# Mutating a nanobody against a MerR-like DNA binding protein

Target, a MerR-like DNA binding protein from Shinella: MANPSPPSGGCFTVPAWWTKPTFNLSEVSQFLGMPISTVSYWLTLARAAGLEVGDHSGNRTSYSCHTVFALSLLAKLRIRRVRINADVVVAAFGFAGLPGPRPVPCNGDWVVFDDDASLTVPAWLCWTAVRAWATKTHGTAHA

Starting nanobody, numbered sequentially along the chain: DVQLVESGGGLVQPGGSLRLSCAASESIYGVLKIAWYRQGPGEQRELVAVISVALRTTYADSVKGRFTISRDNAKNMVYLLMSNLRPEDTAVYYCNRLDQEPWGQGTQVTVSS

Predicted structure:
């Protein structure tokens, strides 16, 4: 089944809560449809590469939509049986705006890893799914 | 498109050191691997060093232990620190996304007494 056609128009507006650490690892894993161990491993690779992911408060770690979007790109690659190594993880987080300017996918945007089409992901689809989930699951959680 | 511009070449004596710079026009977080190549007079362009976005490095045997590639993703910069330079290191050095057109102008490194 081909991916749905992207909506027409320009780039998406970033919600005010996009970077707010809100979700625990279990919620993220459930949303992504990935085992907790898999998501945890990807986060370990990101941290080993020097990325600051997750907000640690007491004995808890919470994650923003920003981080969930990066992980959703990896989940799409995993479903296509692409091997997820540290380079792929860092590239996904970099595309999602960690660390650096906060890119917002435009309508129809695809992320391409390694400058050939073998590692392409429909970024607009991933972003809209994260936004819809975050709005529904926690409502306007901490707007 | 990410454009890569080389600089920092020059004339050095054998045993000397030189640091080359590669400035990117845009974010390099989406560029999984960046490499330095070199081309001596009448020679084919050869791979010198590669660095991944996760900062993993590989080197040609001829430069291992003498050259260090590094990458500052936040500043969109890639560097090649060349130490203990030899006359055979004389070449035009290029920064590139793993043999992708277009190539930059390069930066000349000349090692002679």
């Amino acid at each position: 089944m081909a991916n749905p056609s992207p909506p027409s128009g320009g780039c998406f507006t970033v919600p005010a809560w996009w970077t707010k650490p809100t979700f625990n690892l279990s919620e993220v894993s459930q949303f992504l449809g990935m085992p907790i161990s898999t998501v945890s491993y990807w986060l370990t690779l990101a941290r080993a590469a020097g990325l600051e992911v997750g907000d640690h408060s007491g004995n808890r770690t919470s994650y923003s939509c920003h981080t969930v979007f990066a992980l959703s790109l990896l989940a799409k690659l995993r479903i296509r049986r692409v091997r997820i190594n540290a380079d792929v993880v860092v590239a996904a987080f970099g595309f999602a705006g960690l660390p650096g300017p906060r890119p917002v996918p435009c309508n129809g945007d695809w992320v391409v890893f390694d400058d050939d089409a073998s590692l392409t992901v429909p970024a607009w689809l991933c972003w809209t799914a994260v936004r819809a989930w975050a709005t529904k699951t926690h409502g306007t959680a901490h707007a | 498109d990410v454009q890569l511009v080389e600089s920092g070449g020059g004339l050095v004596q054998p045993g000397g050191s030189l640091r080359l710079s590669c400035a990117a026009s845009e974010s390099i977080y989406g560029v999984l691997k960046i490499a330095w190549y070199r081309q001596g007079p009448g020679e084919q362009r050869e791979l010198v060093a590669v660095i991944s976005v996760a900062l993993r490095t590989t080197y040609a045997d001829s430069v291992k232990g003498r050259f260090t590639i590094s990458r500052d993703n936040a500043k969109n910069m890639v560097y090649l620190l060349m130490s203990n330079l030899r006359p055979e290191d004389t070449a035009v050095y290029y920064c590139n996304r793993l043999d992708q057109e277009p190539w930059g102008q390069g930066t000349q490194v000349t090692v002679s007494s």

Every structure and outcome here is a computed prediction, with no binding measurements behind it.

## CDR1, CDR2 and the target's helical surface

The first design puts threonine in place of Gly30 in CDR1, which grazes the target's Val112, and serine in place of Arg56 in CDR2, which forms a salt bridge with the target's Asp87. The variant's predicted grip is tighter than before, and it becomes the parent sequence. Thr30 rests against the target's Phe95 and Phe113 and pairs backbones with Asp114. These gains may outweigh the lost salt bridge, as Ser56 makes no lasting contact.

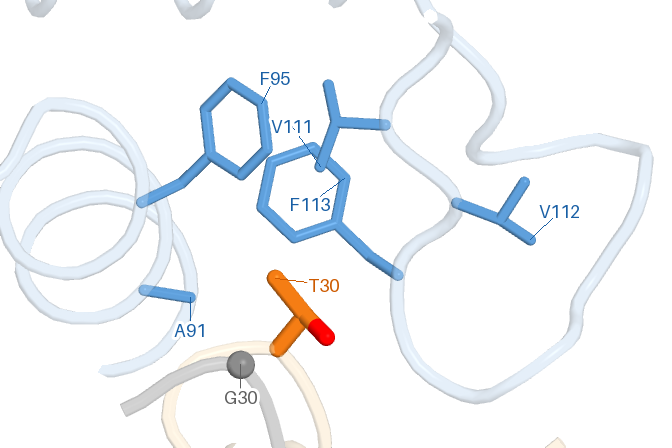
Threonine in place of Gly30 near the target's Phe95 and Phe113, with the old residue gray, the new orange and the target's residues blue. These views use one predicted model apiece and draw its polar contacts as dashes; the text follows the consensus of the predictions, so the two can differ.

Next come asparagine in place of Tyr29, which lies against the target's Gly94, and isoleucine in place of Leu32. That leucine touches the target's Asp87, Val88 and Asp114, and its backbone hydrogen-bonds to Asp114. Predicted binding worsens sharply. Both replacements keep the same neighbors, but the hydrogen bond disappears, perhaps because isoleucine branches closer to the backbone and constrains it.

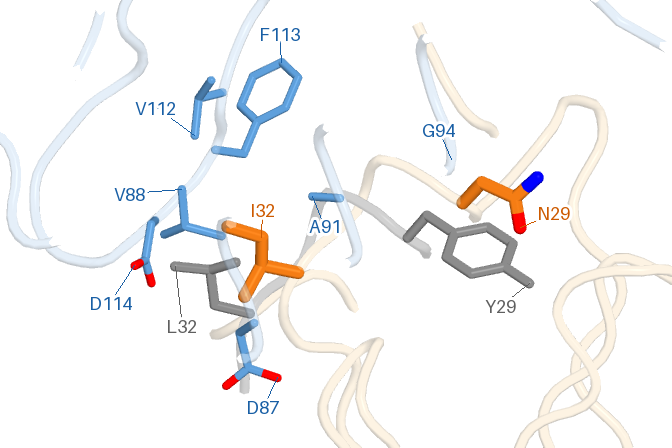
Asparagine in place of Tyr29 and isoleucine in place of Leu32, with the target's Val88, Gly94 and Asp114.

The third design has isoleucine in place of Val31, threonine in place of Val53 and glutamate in place of Thr58. Val31 brushes the target's Asp114, Val53 sits against Asp87 and Val90, and Thr58 has no stable partner. The model suggests this probably impairs binding. Thr53 hydrogen-bonds to Asp87, but both it and the binder's Ala54 lose touch with Val90, which may be the cost. Contacts at the other two positions are unchanged.

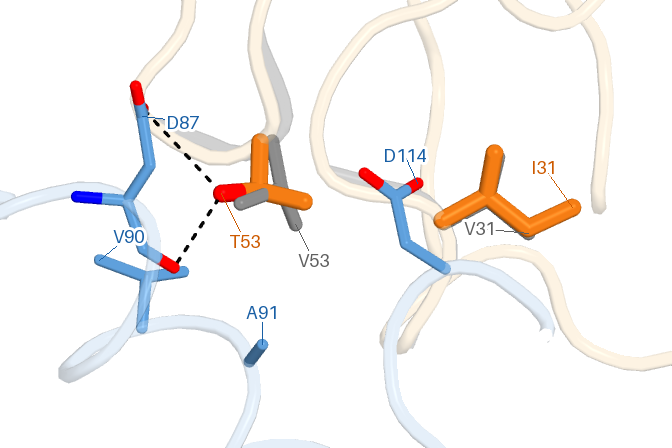
Threonine in place of Val53 and isoleucine in place of Val31, with the target's Asp87, Val90 and Asp114.

Now try tyrosine in place of Leu32, isoleucine in place of Val53 and proline in place of Arg97, a CDR3 residue salt-bridged to the target's Asp115. Predicted affinity sinks far below that of the parent sequence. No reliable complex emerges, so we can only infer that tyrosine may crowd the leucine's site, while proline gives up a useful charge.

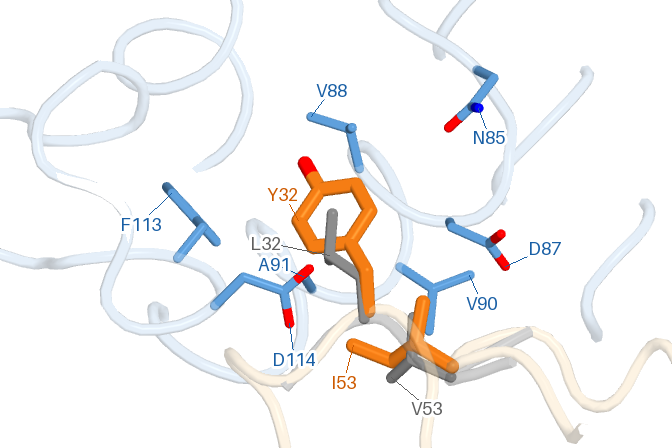
Tyrosine in place of Leu32 and isoleucine in place of Val53, overlaid on the parent's pose near the target's Asp87, Val88 and Val90.

## CDR3 and the target's acidic loop

The next design uses valine in place of Tyr29, beside the target's Gly94, and arginine in place of Gln100, which has no steady contact. Together they yield a tighter predicted binder, the new parent sequence. Val29 still meets Gly94, while Arg100 forms a salt bridge with the target's Asp114 and hydrogen-bonds to its backbone. The backbone of the binder's Val2 also bonds to Asp115. Positive charge facing consecutive aspartates is a plausible explanation, though neither mutation is tested alone.

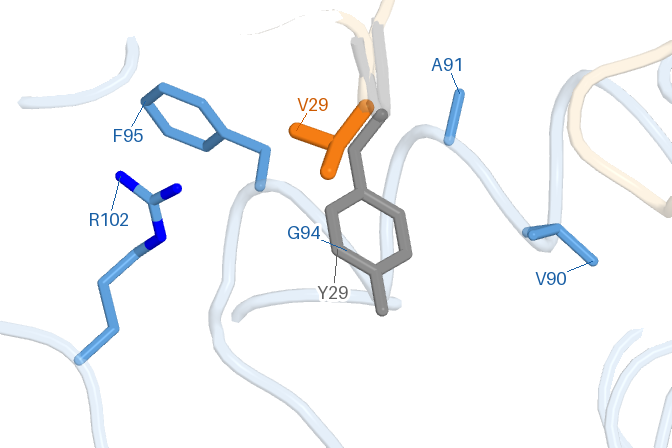
Valine in place of Tyr29, with the target's Val90, Gly94 and Phe95.

Isoleucine in place of Val31, still barely reaching the target's Asp114, is now paired with arginine in place of Leu98, which has no regular partner. Predicted binding after these mutations is stronger, and both carry forward. Ile31 now packs against Asp114 and Asp115, and Arg98 forms a salt bridge with Asp114. The binder's Arg100 gains a hydrogen bond to the Asp115 backbone, while Val2 loses its bond. Fuller coverage of this loop probably helps.

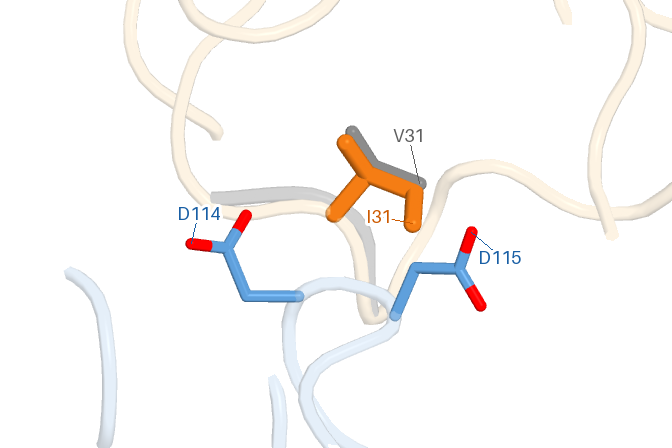
Isoleucine in place of Val31, with the target's Asp114 and Asp115.

## Between the target's Asp87 and Asp114

Consider aspartate in place of Thr30, methionine in place of Leu32 and aspartate in place of Ser52. Thr30 touches the target's two phenylalanines and bonds to the backbones of Val112 and Asp114, Leu32 spans Asp87 to Asp114, and Ser52 hydrogen-bonds to Asp87. The modelled grip is far looser than before. The complex cannot be placed with confidence, possibly because two new negative charges face an already acidic surface.

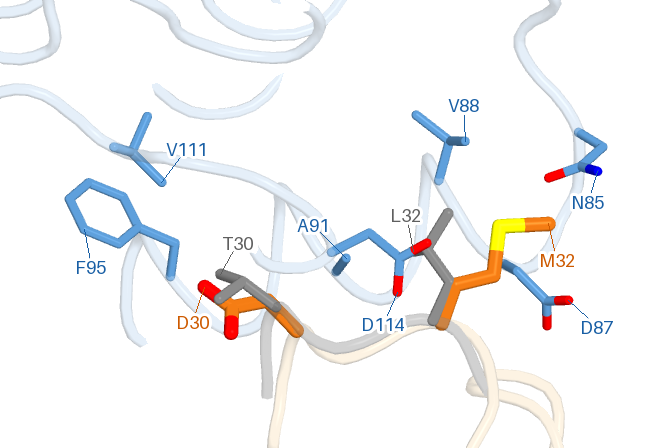
Aspartate in place of Thr30 and methionine in place of Leu32, overlaid on the parent's pose near the target's Asp87, Phe95 and Asp114.

Another design combines isoleucine in place of Leu32 with isoleucine in place of Ala54, which touches the target's Asp87 and Val90 and bonds to Asp87 through its backbone. Computed binding worsens greatly. Ile54 adds contact with the target's Ala86, but Ile32 loses Val88 and the hydrogen bond to Asp114. The binder's Thr30 also loses its bond to Val112, and Ile31 its packing on Asp114, suggesting that CDR1 as a whole sits less well.

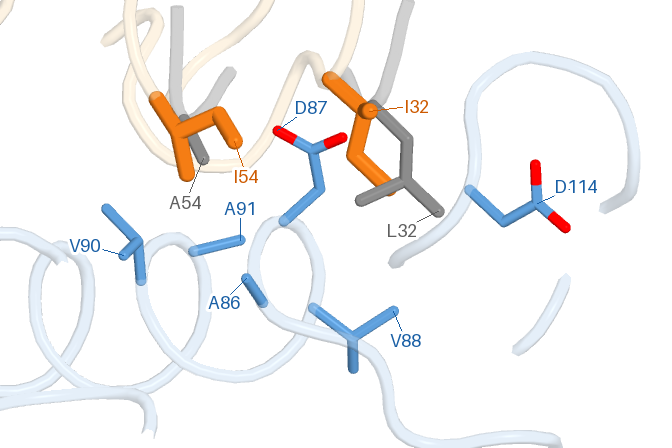
Isoleucine in place of both Leu32 and Ala54, with the target's Ala86, Asp87, Val88 and Asp114.

Next is arginine in place of Leu32, with tyrosine in place of Arg97, the salt-bridge partner of the target's Asp115. By prediction, this probably impairs binding. Arg32 keeps the leucine's contacts and adds a salt bridge to Asp114, Tyr97 hydrogen-bonds to Asp115, and the binder's Arg98 gains a salt bridge there. However, Arg100 loses both bonds to the target's backbone, a loss that extra charge pairs may not repay.

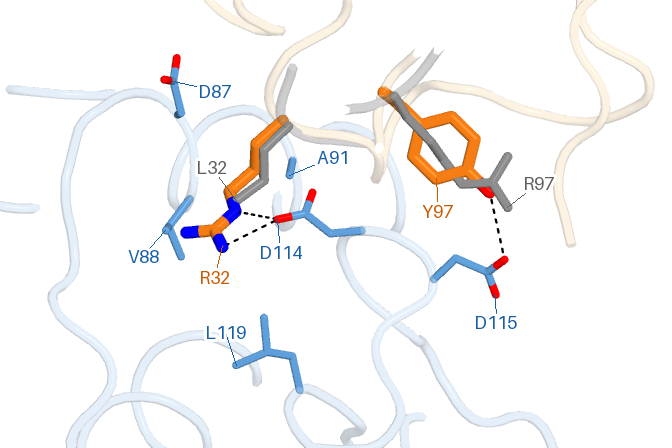
Arginine in place of Leu32 and tyrosine in place of Arg97, with the target's Val88, Asp114 and Asp115.

The tenth design puts lysine in place of Leu32 and leucine in place of Arg98, both residues that contact the target's Asp114. Expected affinity drops well below that of the parent sequence. There is no dependable pose to inspect. Leu98 was present in earlier parents, so suspicion falls on lysine, whose charged, flexible chain may fit poorly beside the target's Val88.

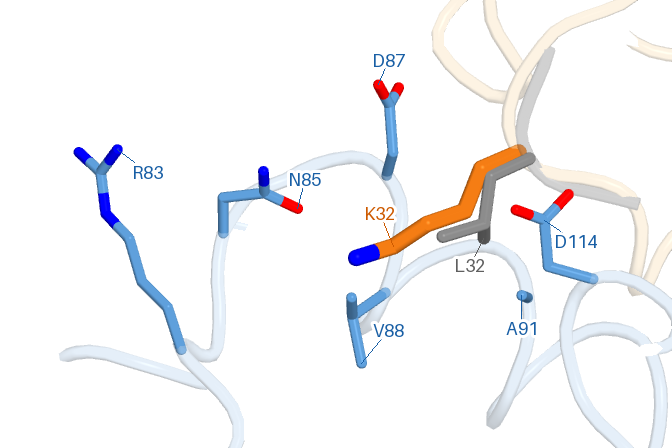
Lysine in place of Leu32, overlaid on the parent's pose near the target's Asp87, Val88 and Asp114.

Lysine in place of Leu32 returns, this time with tyrosine in place of Ser52; both original residues meet the target's Asp87. The pair yields a much looser predicted binder, again with no trustworthy pose. Tyrosine retains a hydroxyl, but its ring may hold that group too far out to replace serine's hydrogen bond.

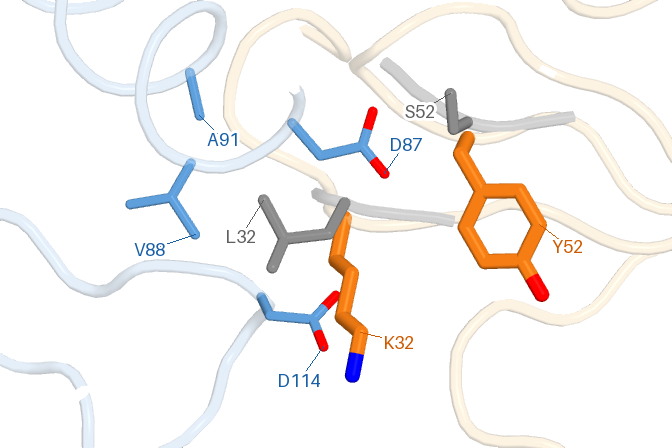
Lysine in place of Leu32 and tyrosine in place of Ser52, overlaid on the parent's pose near the target's Asp87 and Val88.

## The loops surrounding the binder's Leu32

Now take serine in place of Val53, tyrosine in place of Arg98 and asparagine in place of Asp99. Val53 touches the target's Asp87 and Val90, Arg98 pairs with Asp114, and Asp99 has no stable contact. Modelled binding afterward is stronger, making this the parent sequence. Ser53 hydrogen-bonds to the Asp87 backbone, while Tyr98 and Asn99 find no steady partners. The binder's Ala54 gains contact with Ala86, and Val2 regains its bond to Asp115. A small serine may let CDR2 settle closer, and removing Asp99 may ease repulsion. The Arg98 salt bridge appears dispensable here.

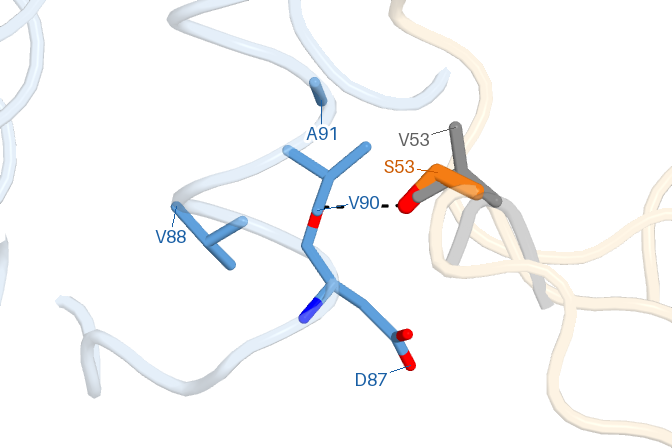
Serine in place of Val53, with the target's Asp87, Val90 and Ala91.

The following design has glycine in place of Val29, which rests on the target's Gly94, and tyrosine in place of Ser52, which bonds to Asp87. Its predicted grip is much looser than before. With no convincing pose, the cause is uncertain: glycine offers no side chain for packing, and tyrosine may be too bulky.

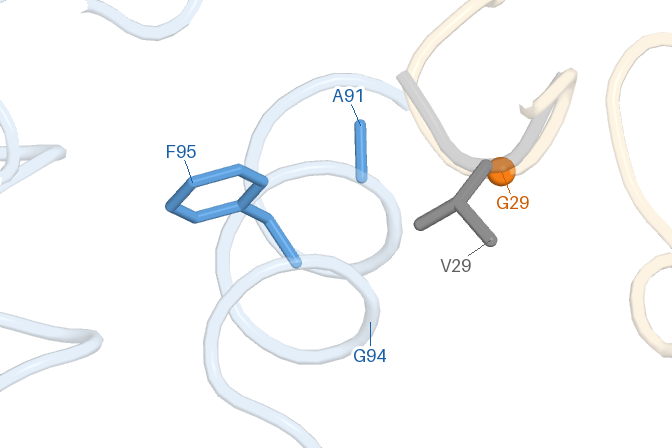
Glycine in place of Val29, overlaid on the parent's pose near the target's Ala91, Gly94 and Phe95.

Next come glycine in place of Thr30, valine in place of Ile31 and threonine in place of Ser53. The first two positions cover the target's Phe95 and acidic loop, while Ser53 bonds to the Asp87 backbone. Predicted binding worsens steeply. Gly30 keeps only its backbone pairing with Asp114, and Val31 barely reaches that residue. Thr53 trades the hydrogen bond for contact with the target's Val90 and Ala91, and the binder's Leu32 loses Asp87. The thinner CDR1 packing probably contributes.

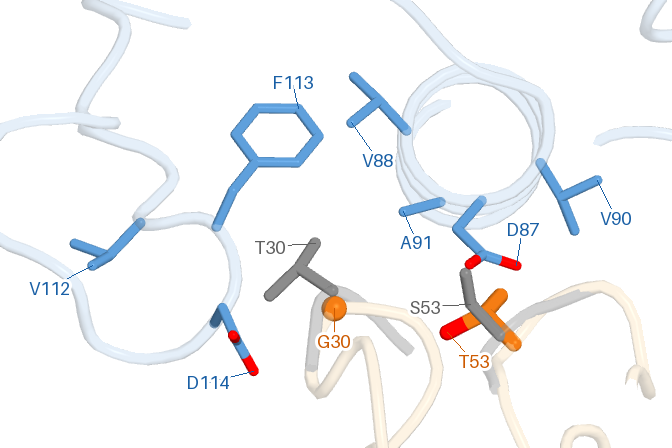
Glycine in place of Thr30 and threonine in place of Ser53, with the target's Asp87, Val90, Val112 and Phe113.

Then comes histidine in place of Thr30, beside the target's Phe113, with proline in place of Ile31, beside Asp114 and Asp115. The model indicates that this probably impairs binding severely, and it gives no reliable arrangement. Histidine may be too large, and proline could distort the backbone that pairs with the target's loop.

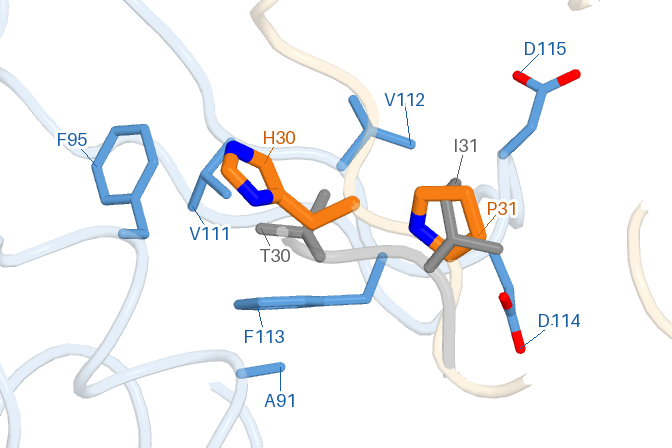
Histidine in place of Thr30 and proline in place of Ile31, with the target's Phe95, Phe113 and Asp114.

Another design puts arginine in place of Ile31 and tyrosine in place of Leu32, both packed against the target's Asp114. Predicted affinity falls far below that of the parent sequence, and the pose is unresolved. Arginine suits the loop's charge, but two larger neighboring side chains may not fit.

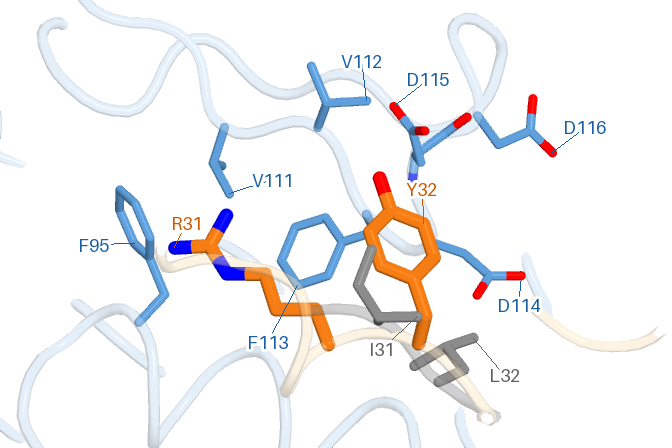
Arginine in place of Ile31 and tyrosine in place of Leu32, overlaid on the parent's pose near the target's Phe113, Asp114 and Asp115.

## The whole interface

The best design is the twelfth, which has a confidently modelled interface and is predicted to bind far better than the starting nanobody.

Final sequence: DVQLVESGGGLVQPGGSLRLSCAASESIVTILKIAWYRQGPGEQRELVAVISSALSTTYADSVKGRFTISRDNAKNMVYLLMSNLRPEDTAVYYCNRYNREPWGQGTQVTVSS

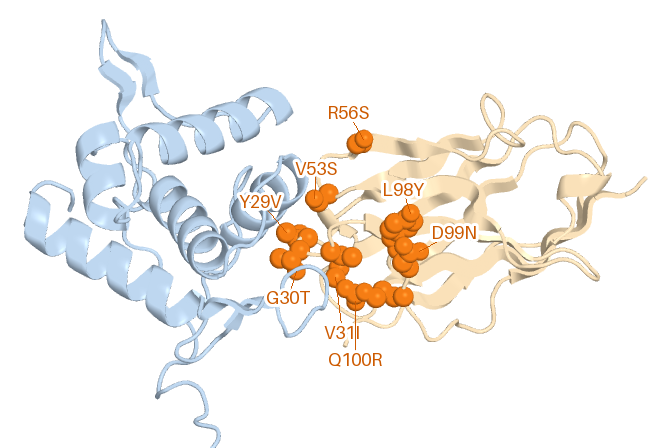
The final complex, with the target pale blue, the binder pale orange and side chains that differ from the start as orange spheres.

The predictions favor a binder that spans the target's helical surface around Asp87 and its loop at Phe113 to Asp115. In CDR1, they favor valine at 29 against the target's Gly94, threonine at 30 against its phenylalanines, isoleucine at 31 along the loop, and leucine at 32 between Asp87, Val88 and Asp114. Every design replacing Leu32 fares worse, although each carries other mutations too.

In CDR2, they favor small residues: Ser52, Ser53 and Ala54 all hydrogen-bond to the target's Asp87. In CDR3, they favor arginines at 97 and 100, paired with the target's Asp115 and Asp114. They disfavor combinations that add bulk at 32 or 52, put negative charge at 30 and 52, or sacrifice the packing and backbone hydrogen bonds along the target's acidic loop.